# Mutating an antibody Fv against a gammaproteobacterial lipoprotein

The target was a lipoprotein from Gammaproteobacteria, or possibly one domain of it. The site lay on the arginine-rich strands and loops toward its C-terminus. All structures and effects described here were computed, and none was measured experimentally.

Target sequence: MRPLTRLVPLALLLLAGCAGPLPQPDPQMAWVELRSAPANTLLAERLDGERLSDGRYFQVTPGRHVLEVRFQYELYGGSGGGGGGFGEPVQINCYQQVVYDGFEAGRRYRLEVRPQLRRALALLSDERGEVVARSNFQTSRCPPY

Starting Fv: VH: DVQLQESGPSLVKPSQTLSLTCSVTGDSVRRNIWSWIRKFPGNRLEYMGYVISRRNAYYNPSLKSRISITRDTSKNQYYLDLNSVTTEDTATYYCANEDLEYWGQGTLVTVSA VL: DIVLTQSPATLSVTPGNSVSLSCRASQSIYYDLHWYQQKSHESPRLLIKYATNRESGIPSRFRGRGRGTRFRLSINSVETEDFGMYFCQQSDTRPLTFGGGTKLEIK

Predicted starting complex, target first:
């Protein structure tokens, strides 16, 4: 095994956004794409309590599912984050859960996550852009408190 | 800027259904979550509920069997229906967005024989 | 339901003086407390979100603080346009609930 000591780990980190192609959608399942502002981090974390190995999307069977994402953003200005001050951004790192019981085979959905100061709001939309579910109120709150 | 405006009758008889319309401009009803709130005489505010989609709404348990919140995305409007009203439903009714940042001007509805 | 108790019910103040309004929650609501002003014949106007975050266009004399169960709204150097009703509102738990209000009136 030859160590690529110069660049193999660092080059892989620099190319993290160049991960392999997304899998082809299974026509018997629903596909959920993830969306947030480019400066934020949004990853699929768990499906129905089970940790996912590929955080770029959800693919779910028809019916009811619990989608959990990990969402990171920065909060600027004032003391909104309970730890930040003027001039220093506060890192907000939170998990958002969305429950939807109407996933249909062969359909595409979008899970968009937006910051709302000390909360995040996750909105699930169908192919027509209609919002069909939102994040749970209890999980929409993001530490640090 | 988002603007909301309530419309509907100002007088409703007991046992009838109170029906109100909220017209939304500056935002799309289809892409967001929309609320109804009312203010009773004596300055008590009550959150009534919200609508997300045709099959996804939340209603305050105090109103659960009497309330329906619906929408018409082609008209960019959403609606409040409150059935079996009594004089205790006399209030100023407001439409608002999800986080209650934008409010309509309010419409007073009186329930009286 | 989470009960929000505002005190005092009425607060009389001479313009130029400072005041502080109290809101207490029946259980912890973390920072999920918002403040509104409502003048006669007007809709509620959002002043402060999440206990401390002033809305755009709200004068800096309005300041919010607190977390958990105890919250305050301060108005430094009250101006004549500040008289009216003030409500707190929580968004931690459904149904969303409002306090009973504090009437700020001229002394």
């Amino acid at each position: 095994m030859r160590p690529l000591t110069r660049l193999v780990p660092l080059a892989l980190l620099l190319l993290a956004g160049c991960a392999g192609p997304l899998p082809q959608p299974d026509p018997q399942m629903a596909w959920v794409e993830l969306r947030s502002a480019p400066a934020n981090t949004l990853l699929a974390e768990r499906l129905d309590g089970e940790r996912l190995s590929d955080g770029r999307y959800f693919q779910v069977t028809p019916g009811r599912h619990v989608l959990e994402v990990r969402f990171q953003y920065e909060l600027y200005g004032g003391s909104g984050g309970g730890g930040g001050g003027f001039g220093e951004p506060v890192q907000i790192n939170c998990y958002q859960q969305v429950v939807y019981d109407g996933f249909e085979a062969g359909r595409r959905y979008r899970l968009e996550v937006r910051p709302q100061l000390r909360r995040a709001l996750a909105l699930l939309s169908d192919e027509r852009g209609e919002v069909v579910a939102r994040s749970n109120f209890q999980t929409s709150r993001c530490p640090p408190y | 800027d988002v603007q909301l405006q309530e419309s509907g009758p100002s007088l409703v008889k007991p046992s009838q259904t109170l029906s109100l319309t909220c017209s939304v401009t500056g935002d799309s009803v289809r892409r967001n979550i929309w609320s109804w709130i009312r203010k009773f005489p004596g300055n008590r505010l009550e959150y009534m509920g919200y609508v997300i989609s045709r099959r996804n709404a939340y209603y305050n348990p105090s109103l659960k069997s009497r309330i329906s919140i619906t929408r018409d995305t082609s008209k960019n409007q959403y609606y409040l229906d409150l059935n079996s009203v009594t004089t205790e439903d006399t209030a100023t009714y407001y439409c608002a967005n999800e986080d209650l940042e934008y409010w309509g001007q309010g419409t007073l509805v009186t329930v009286s024989a | 339901d989470i009960v929000l108790t505002q005190s005092p019910a009425t607060l009389s103040v001479t313009p130029g003086n400072s005041v502080s309004l109290s809101c207490r929650a029946s259980q912890s609501i973390y920072y999920d407390l918002h403040w509104y002003q409502q003048k006669s014949h007007e809709s509620p106007r959002l002043l402060i979100k999440y206990a401390t975050n002033r809305e755009s266009g709200i004068p800096s004399r309005f300041r919010g603080r607190g977390r958990g169960t105890r919250f305050r709204l301060s108005i430094n150097s009250v101006e004549t346009e500040d008289f009216g009703m003030y409500f707190c509102q929580q968004s931690d738990t459904r149904p969303l609930t409002f306090g009973g209000g504090t009437k700020l009136e001229i002394k």

Numbering is sequential along each chain. The prefixes H: and L: mark the binder's heavy and light chains, and unprefixed residues belong to the target. Initially, the heavy chain lay along Glu130 to Arg134, while the light chain met Leu117 to Arg119 and the tail from Phe137 to Tyr145. Each variant was compared with the parent sequence, the best design up to that point.

## 1. H:S53G

With H:S53G, predicted binding suffered. H:Ser53, in CDR-H2, had only grazed Val131 and Val132. Glycine made a main-chain hydrogen bond with Val131, and H:Arg54 engaged Glu130, but L:Tyr50 lost its packing against Arg119. Added loop flexibility may have outweighed the new bonds. The serine stayed.

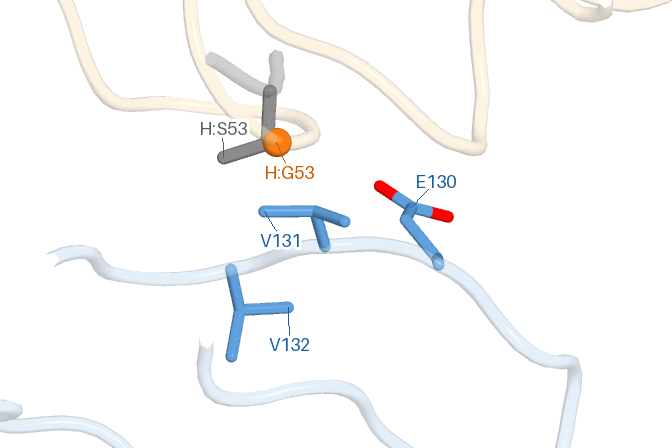
H:S53G beside Glu130, Val131 and Val132, with the old side chain gray, the new one orange and target residues blue. Only one of the repeated predictions is pictured each time, with dashes for its possible hydrogen bonds; only those that persist from model to model count as bonds in the text.

## 2. H:S53Y/L:S91Q

H:S53Y/L:S91Q yielded a binder predicted to grip far less firmly than the parent. H:Ser53 had sat at the edge of the target's valines, and L:Ser91, in CDR-L3, had made a backbone hydrogen bond to Arg119. Both replacements were larger, so crowding was plausible, but the variant could not be placed reliably and was dropped.

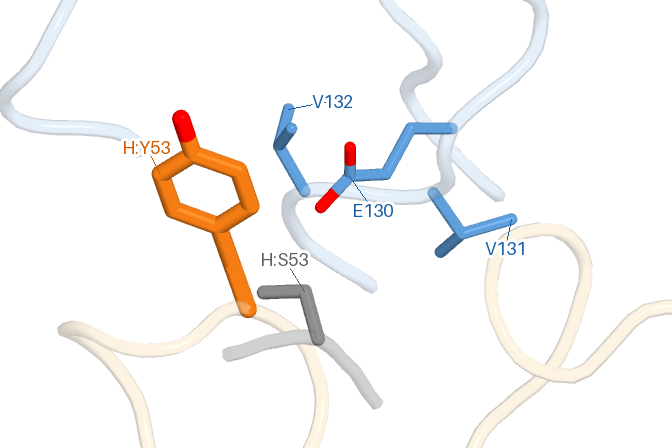
H:S53Y with Glu130, Val131 and Val132.

## 3. L:R94L

Consider L:R94L, which improved predicted binding. Both side chains at this CDR-L3 position rested against Phe137. Leucine probably suited the ring better, offering a nonpolar surface without bringing positive charge to a basic site. Elsewhere, H:Tyr50 gained packing against Arg134, and H:Arg30 lost its hydrogen bond to the Arg128 backbone. This variant became the parent.

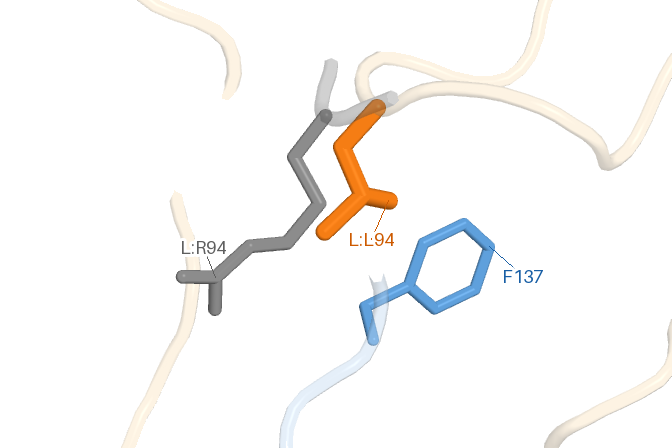
L:R94L with Phe137.

## 4. L:R54L

Carrying L:R54L, the binder was expected to bind much like the parent. L:Arg54, in CDR-L2, had leaned on Gly80 in a glycine-rich loop, whereas leucine made no lasting contact. H:Arg30 regained its bond to Arg128. The Gly80 contact apparently mattered little, and the parent was kept.

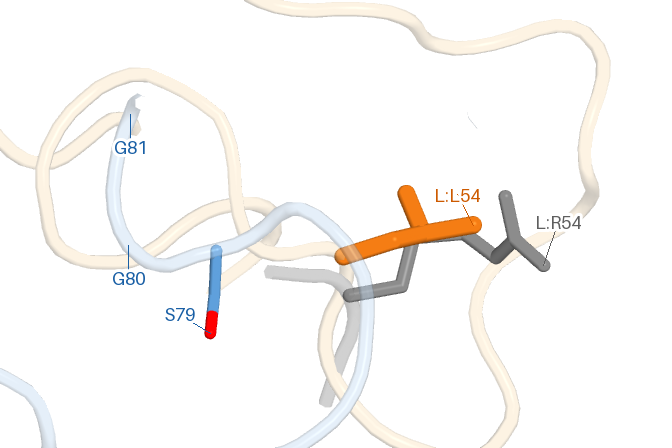
L:R54L near Ser79, Gly80 and Gly81.

## 5. H:E98D

For H:E98D, computed binding suffered. H:Glu98, in CDR-H3, had both formed a salt bridge with Arg134 and hydrogen-bonded to Gln116. Aspartate kept only the salt bridge, presumably because it was one methylene too short to serve both partners. Glutamate was retained.

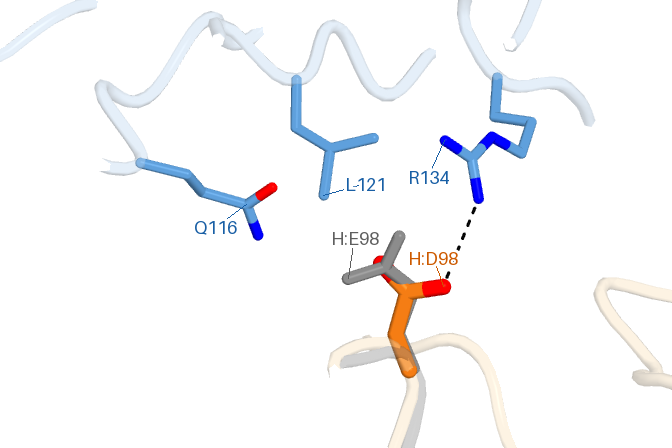
H:E98D with Gln116, Leu121 and Arg134.

## 6. L:D32L

L:D32L gave a far weaker predicted grip. L:Asp32, in CDR-L1, had paired with both Arg119 and Arg141, and with leucine there the complex had no dependable arrangement. Leucine is similar in shape but uncharged, so the likely cost was leaving those arginines without this counter-charge. The aspartate stayed.

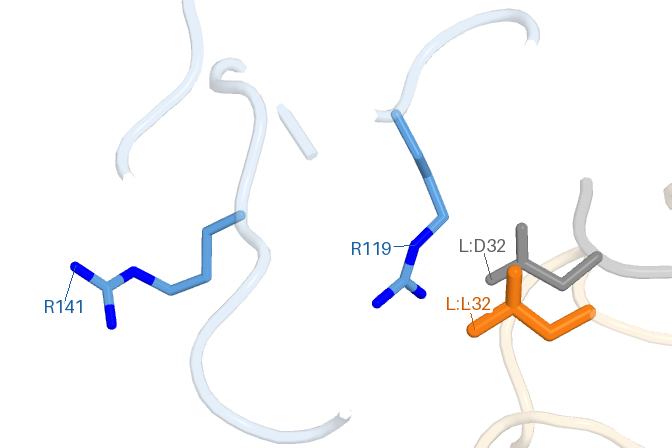
L:D32L with Arg119 and Arg141.

## 7. H:R31H/H:E98F

Consider H:R31H/H:E98F, which greatly worsened predicted binding. H:Arg31, in CDR-H1, had only brushed Leu123, Gly129 and Val131, while H:Glu98 had held Gln116 and Arg134. The variant's position on the target was uncertain. Phenylalanine could make neither of the glutamate's bonds, making it the likelier culprit, though it was not tested alone. The pair was discarded.

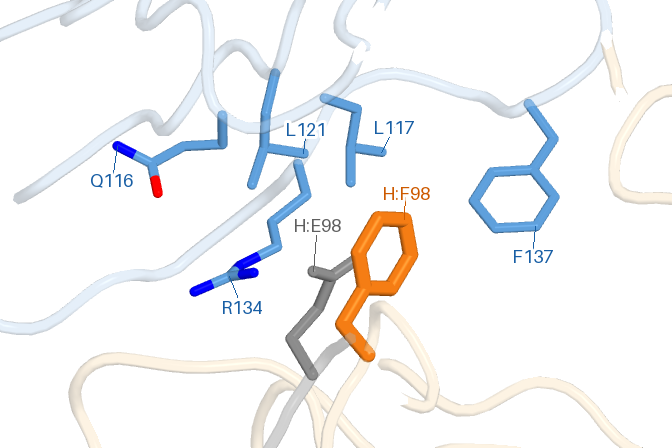
H:E98F with Gln116, Leu117, Leu121, Arg134 and Phe137.

## 8. L:S91D

Carrying L:S91D, the binder was modelled as binding about as well as the parent. Aspartate preserved the serine's backbone hydrogen bond to Arg119, added a salt bridge to it and touched Phe137. H:Arg30 also recovered its Arg128 bond. The cost of desolvating another carboxylate near L:Asp32 may have cancelled these gains. The parent stood.

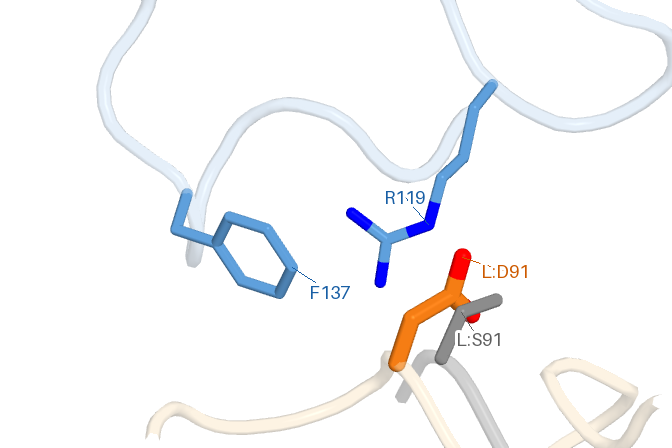
L:S91D with Arg119 and Phe137.

## 9. H:S53T

With H:S53T, predicted binding was essentially unaffected. Threonine kept the hydroxyl and added a methyl group, turning a glancing contact into packing against Val132. The position evidently tolerated that small addition without rewarding it, so serine remained.

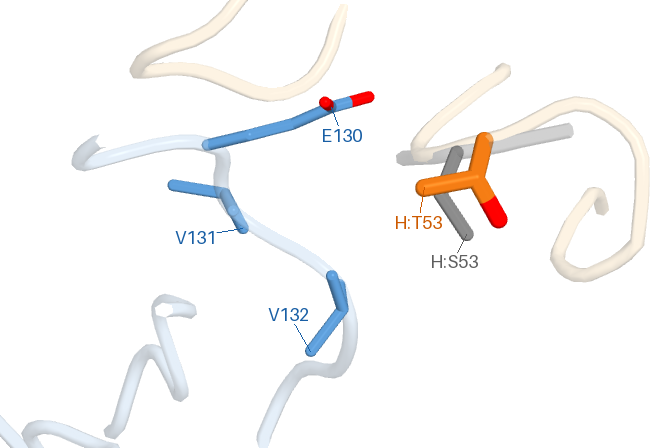
H:S53T with Glu130, Val131 and Val132.

## 10. H:N32P/L:N53D

H:N32P/L:N53D produced a binder expected to hold far less firmly. H:Asn32, in CDR-H1, had lightly contacted Arg114 and Val131, and L:Asn53, in CDR-L2, had lain against Leu117. No trustworthy complex emerged. Proline may have distorted its loop, or aspartate may have been unfavorable beside a leucine. Neither was kept.

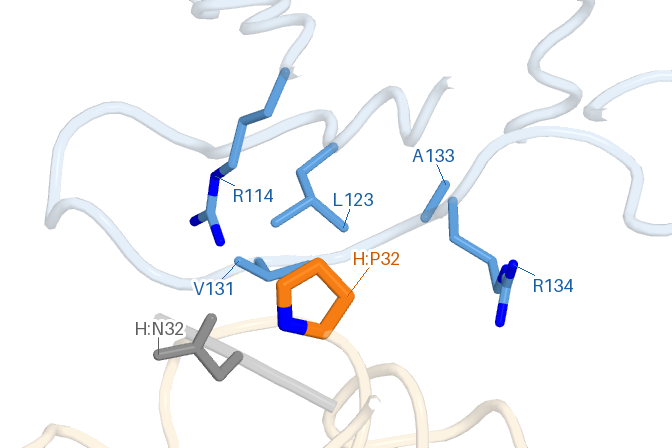
H:N32P, with the variant laid onto the parent's pose, beside Arg114, Leu123, Val131, Ala133 and Arg134.

## 11. L:R54M/L:E55A

Consider L:R54M/L:E55A, which improved computed binding. Methionine kept the arginine's contact with Gly80, and neither glutamate nor alanine at L:55 steadily touched the target. The contacts therefore did not explain the gain. Removing two charges may have altered how CDR-L2 sat, but neither mutation could be credited separately. Both joined L:R94L in the parent.

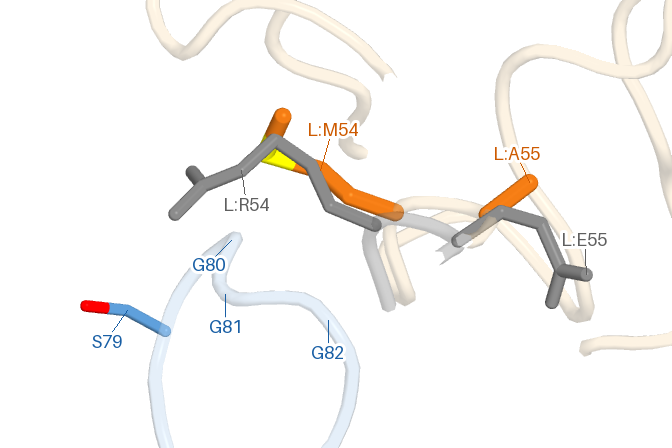
L:R54M/L:E55A near Ser79, Gly80, Gly81 and Gly82.

## 12. H:N56S/L:Y31D

Carrying H:N56S/L:Y31D, the binder was predicted to bind far worse. In CDR-H2, serine lost the asparagine's hydrogen bond to the Val132 backbone. In CDR-L1, the tyrosine had stacked against Arg118 and Tyr145, whereas aspartate scarcely reached Arg118. The bonds from H:Glu98 to Gln116 and from L:Arg67 to the Tyr145 backbone also disappeared. Shortening both side chains seemed to loosen both halves of the interface, and the pair was rejected.

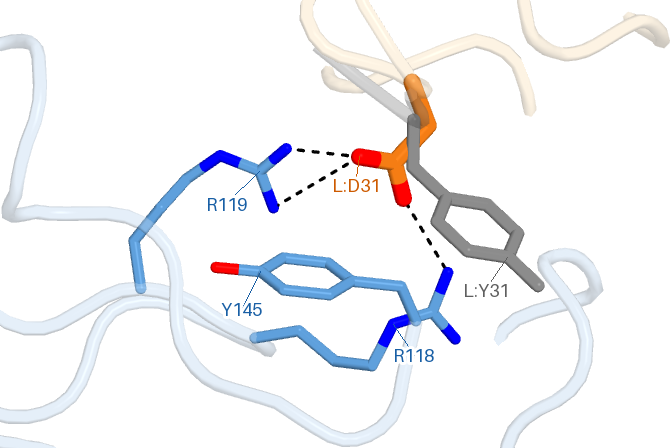
L:Y31D with Arg118, Arg119 and Tyr145.

## 13. L:N53H

For L:N53H, predicted binding improved. Histidine maintained the asparagine's packing against Leu117 and added a hydrogen bond to the Gly77 backbone. An imidazole offers a flat face and polar edges, which probably suited a spot between a leucine and exposed main chain. Although H:Arg30 lost packing with Glu130 and L:Tyr30 with Arg141, this variant became the parent.

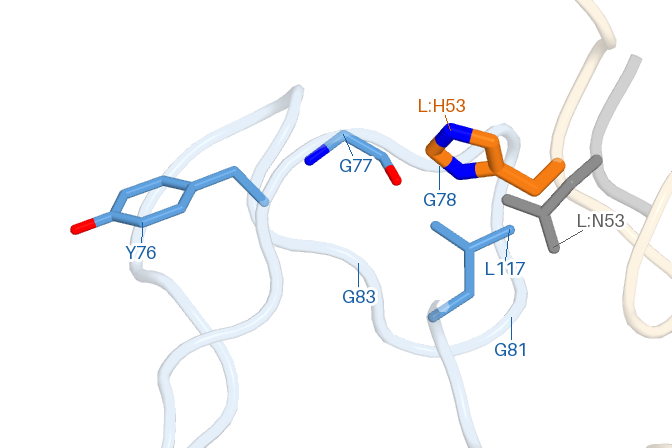
L:N53H with Tyr76, Gly77, Gly78, Gly81, Gly83 and Leu117.

## 14. H:N56Y

H:N56Y yielded a weaker expected grip. The asparagine's hydrogen bond to the Val132 backbone was lost, and tyrosine found no steady partner. H:Arg30 regained Glu130 and H:Arg55 paired with Asp101, apparently without compensating. As with serine earlier, the replacement failed to reproduce the amide's bond, so asparagine stayed.

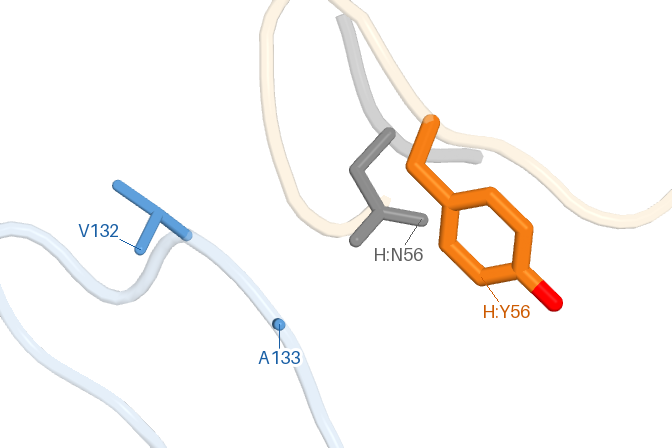
H:N56Y with Val132 and Ala133.

## 15. H:Y50R/L:Y31G

Consider H:Y50R/L:Y31G, which sharply worsened predicted binding. H:Tyr50, in CDR-H2, had lain against Arg134, and L:Tyr31 against Arg118 and Tyr145. The variant could not be docked with confidence. Arginine would put like charges together and glycine would remove the ring's packing surface, so either could have contributed. Both tyrosines were retained.

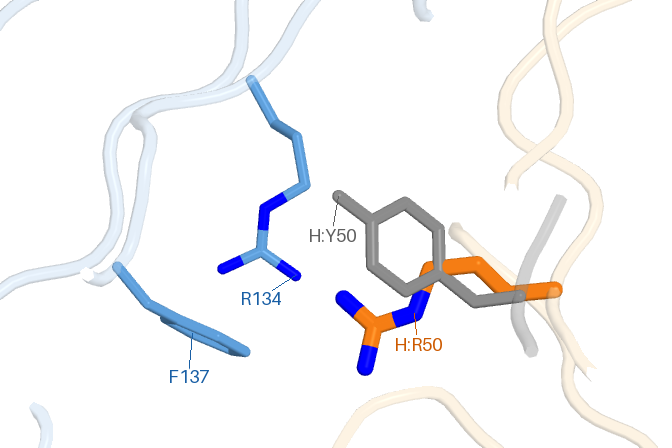
H:Y50R with Arg134 and Phe137.

## 16. H:S53Y

Carrying H:S53Y, the binder was computed to bind far worse than the parent. Where serine had skimmed Glu130 to Val132, tyrosine pressed against Glu130 and Val132, and H:Arg30 regained Glu130. These extra contacts did not explain the loss, though the bulky ring may have strained the fit. It suggested that this mutation could have accounted for the drop in variant 2. Serine stayed.

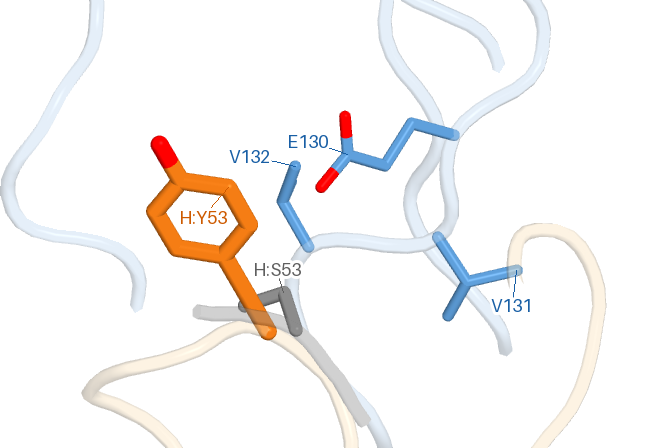
H:S53Y with Glu130, Val131 and Val132.

## The resulting design

The best design was variant 13, carrying L:N53H/L:R54M/L:E55A/L:R94L and an unchanged heavy chain. It was predicted to bind far better than the starting Fv, with a confidently modelled interface.

Final Fv: VH: DVQLQESGPSLVKPSQTLSLTCSVTGDSVRRNIWSWIRKFPGNRLEYMGYVISRRNAYYNPSLKSRISITRDTSKNQYYLDLNSVTTEDTATYYCANEDLEYWGQGTLVTVSA VL: DIVLTQSPATLSVTPGNSVSLSCRASQSIYYDLHWYQQKSHESPRLLIKYATHMASGIPSRFRGRGRGTRFRLSINSVETEDFGMYFCQQSDTLPLTFGGGTKLEIK

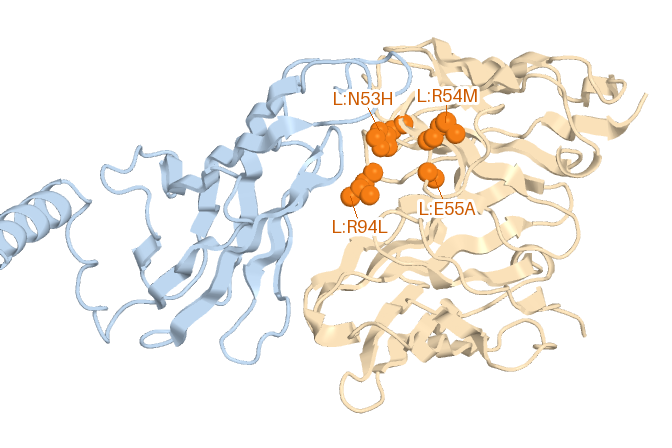
The whole final complex, with the target pale blue, the binder pale orange and side chains differing from the start as orange spheres.

## What this target wants from a binder

The predictions favored acids placed against the target's arginines: aspartate at L:32 for Arg119, and glutamate at H:98, long enough to reach both Arg134 and Gln116. A further acid at L:91 added nothing overall. Tyrosines at L:31 and H:50 covered Arg118 and Arg134, although they were only replaced in double mutants.

Exposed target backbone was best met by asparagine at H:56 for Val132 and histidine at L:53 for Gly77, the latter also covering Leu117. Phe137 favored leucine over arginine at L:94, and the uncharged methionine and alanine at L:54 and L:55 helped as a pair. H:53 suited a small hydroxyl side chain, serine or threonine.

The predictions argued against removing or shortening the key acids, glycine or tyrosine at H:53, and giving up the amide at H:56. Extra contacts alone did not reliably mean stronger predicted binding.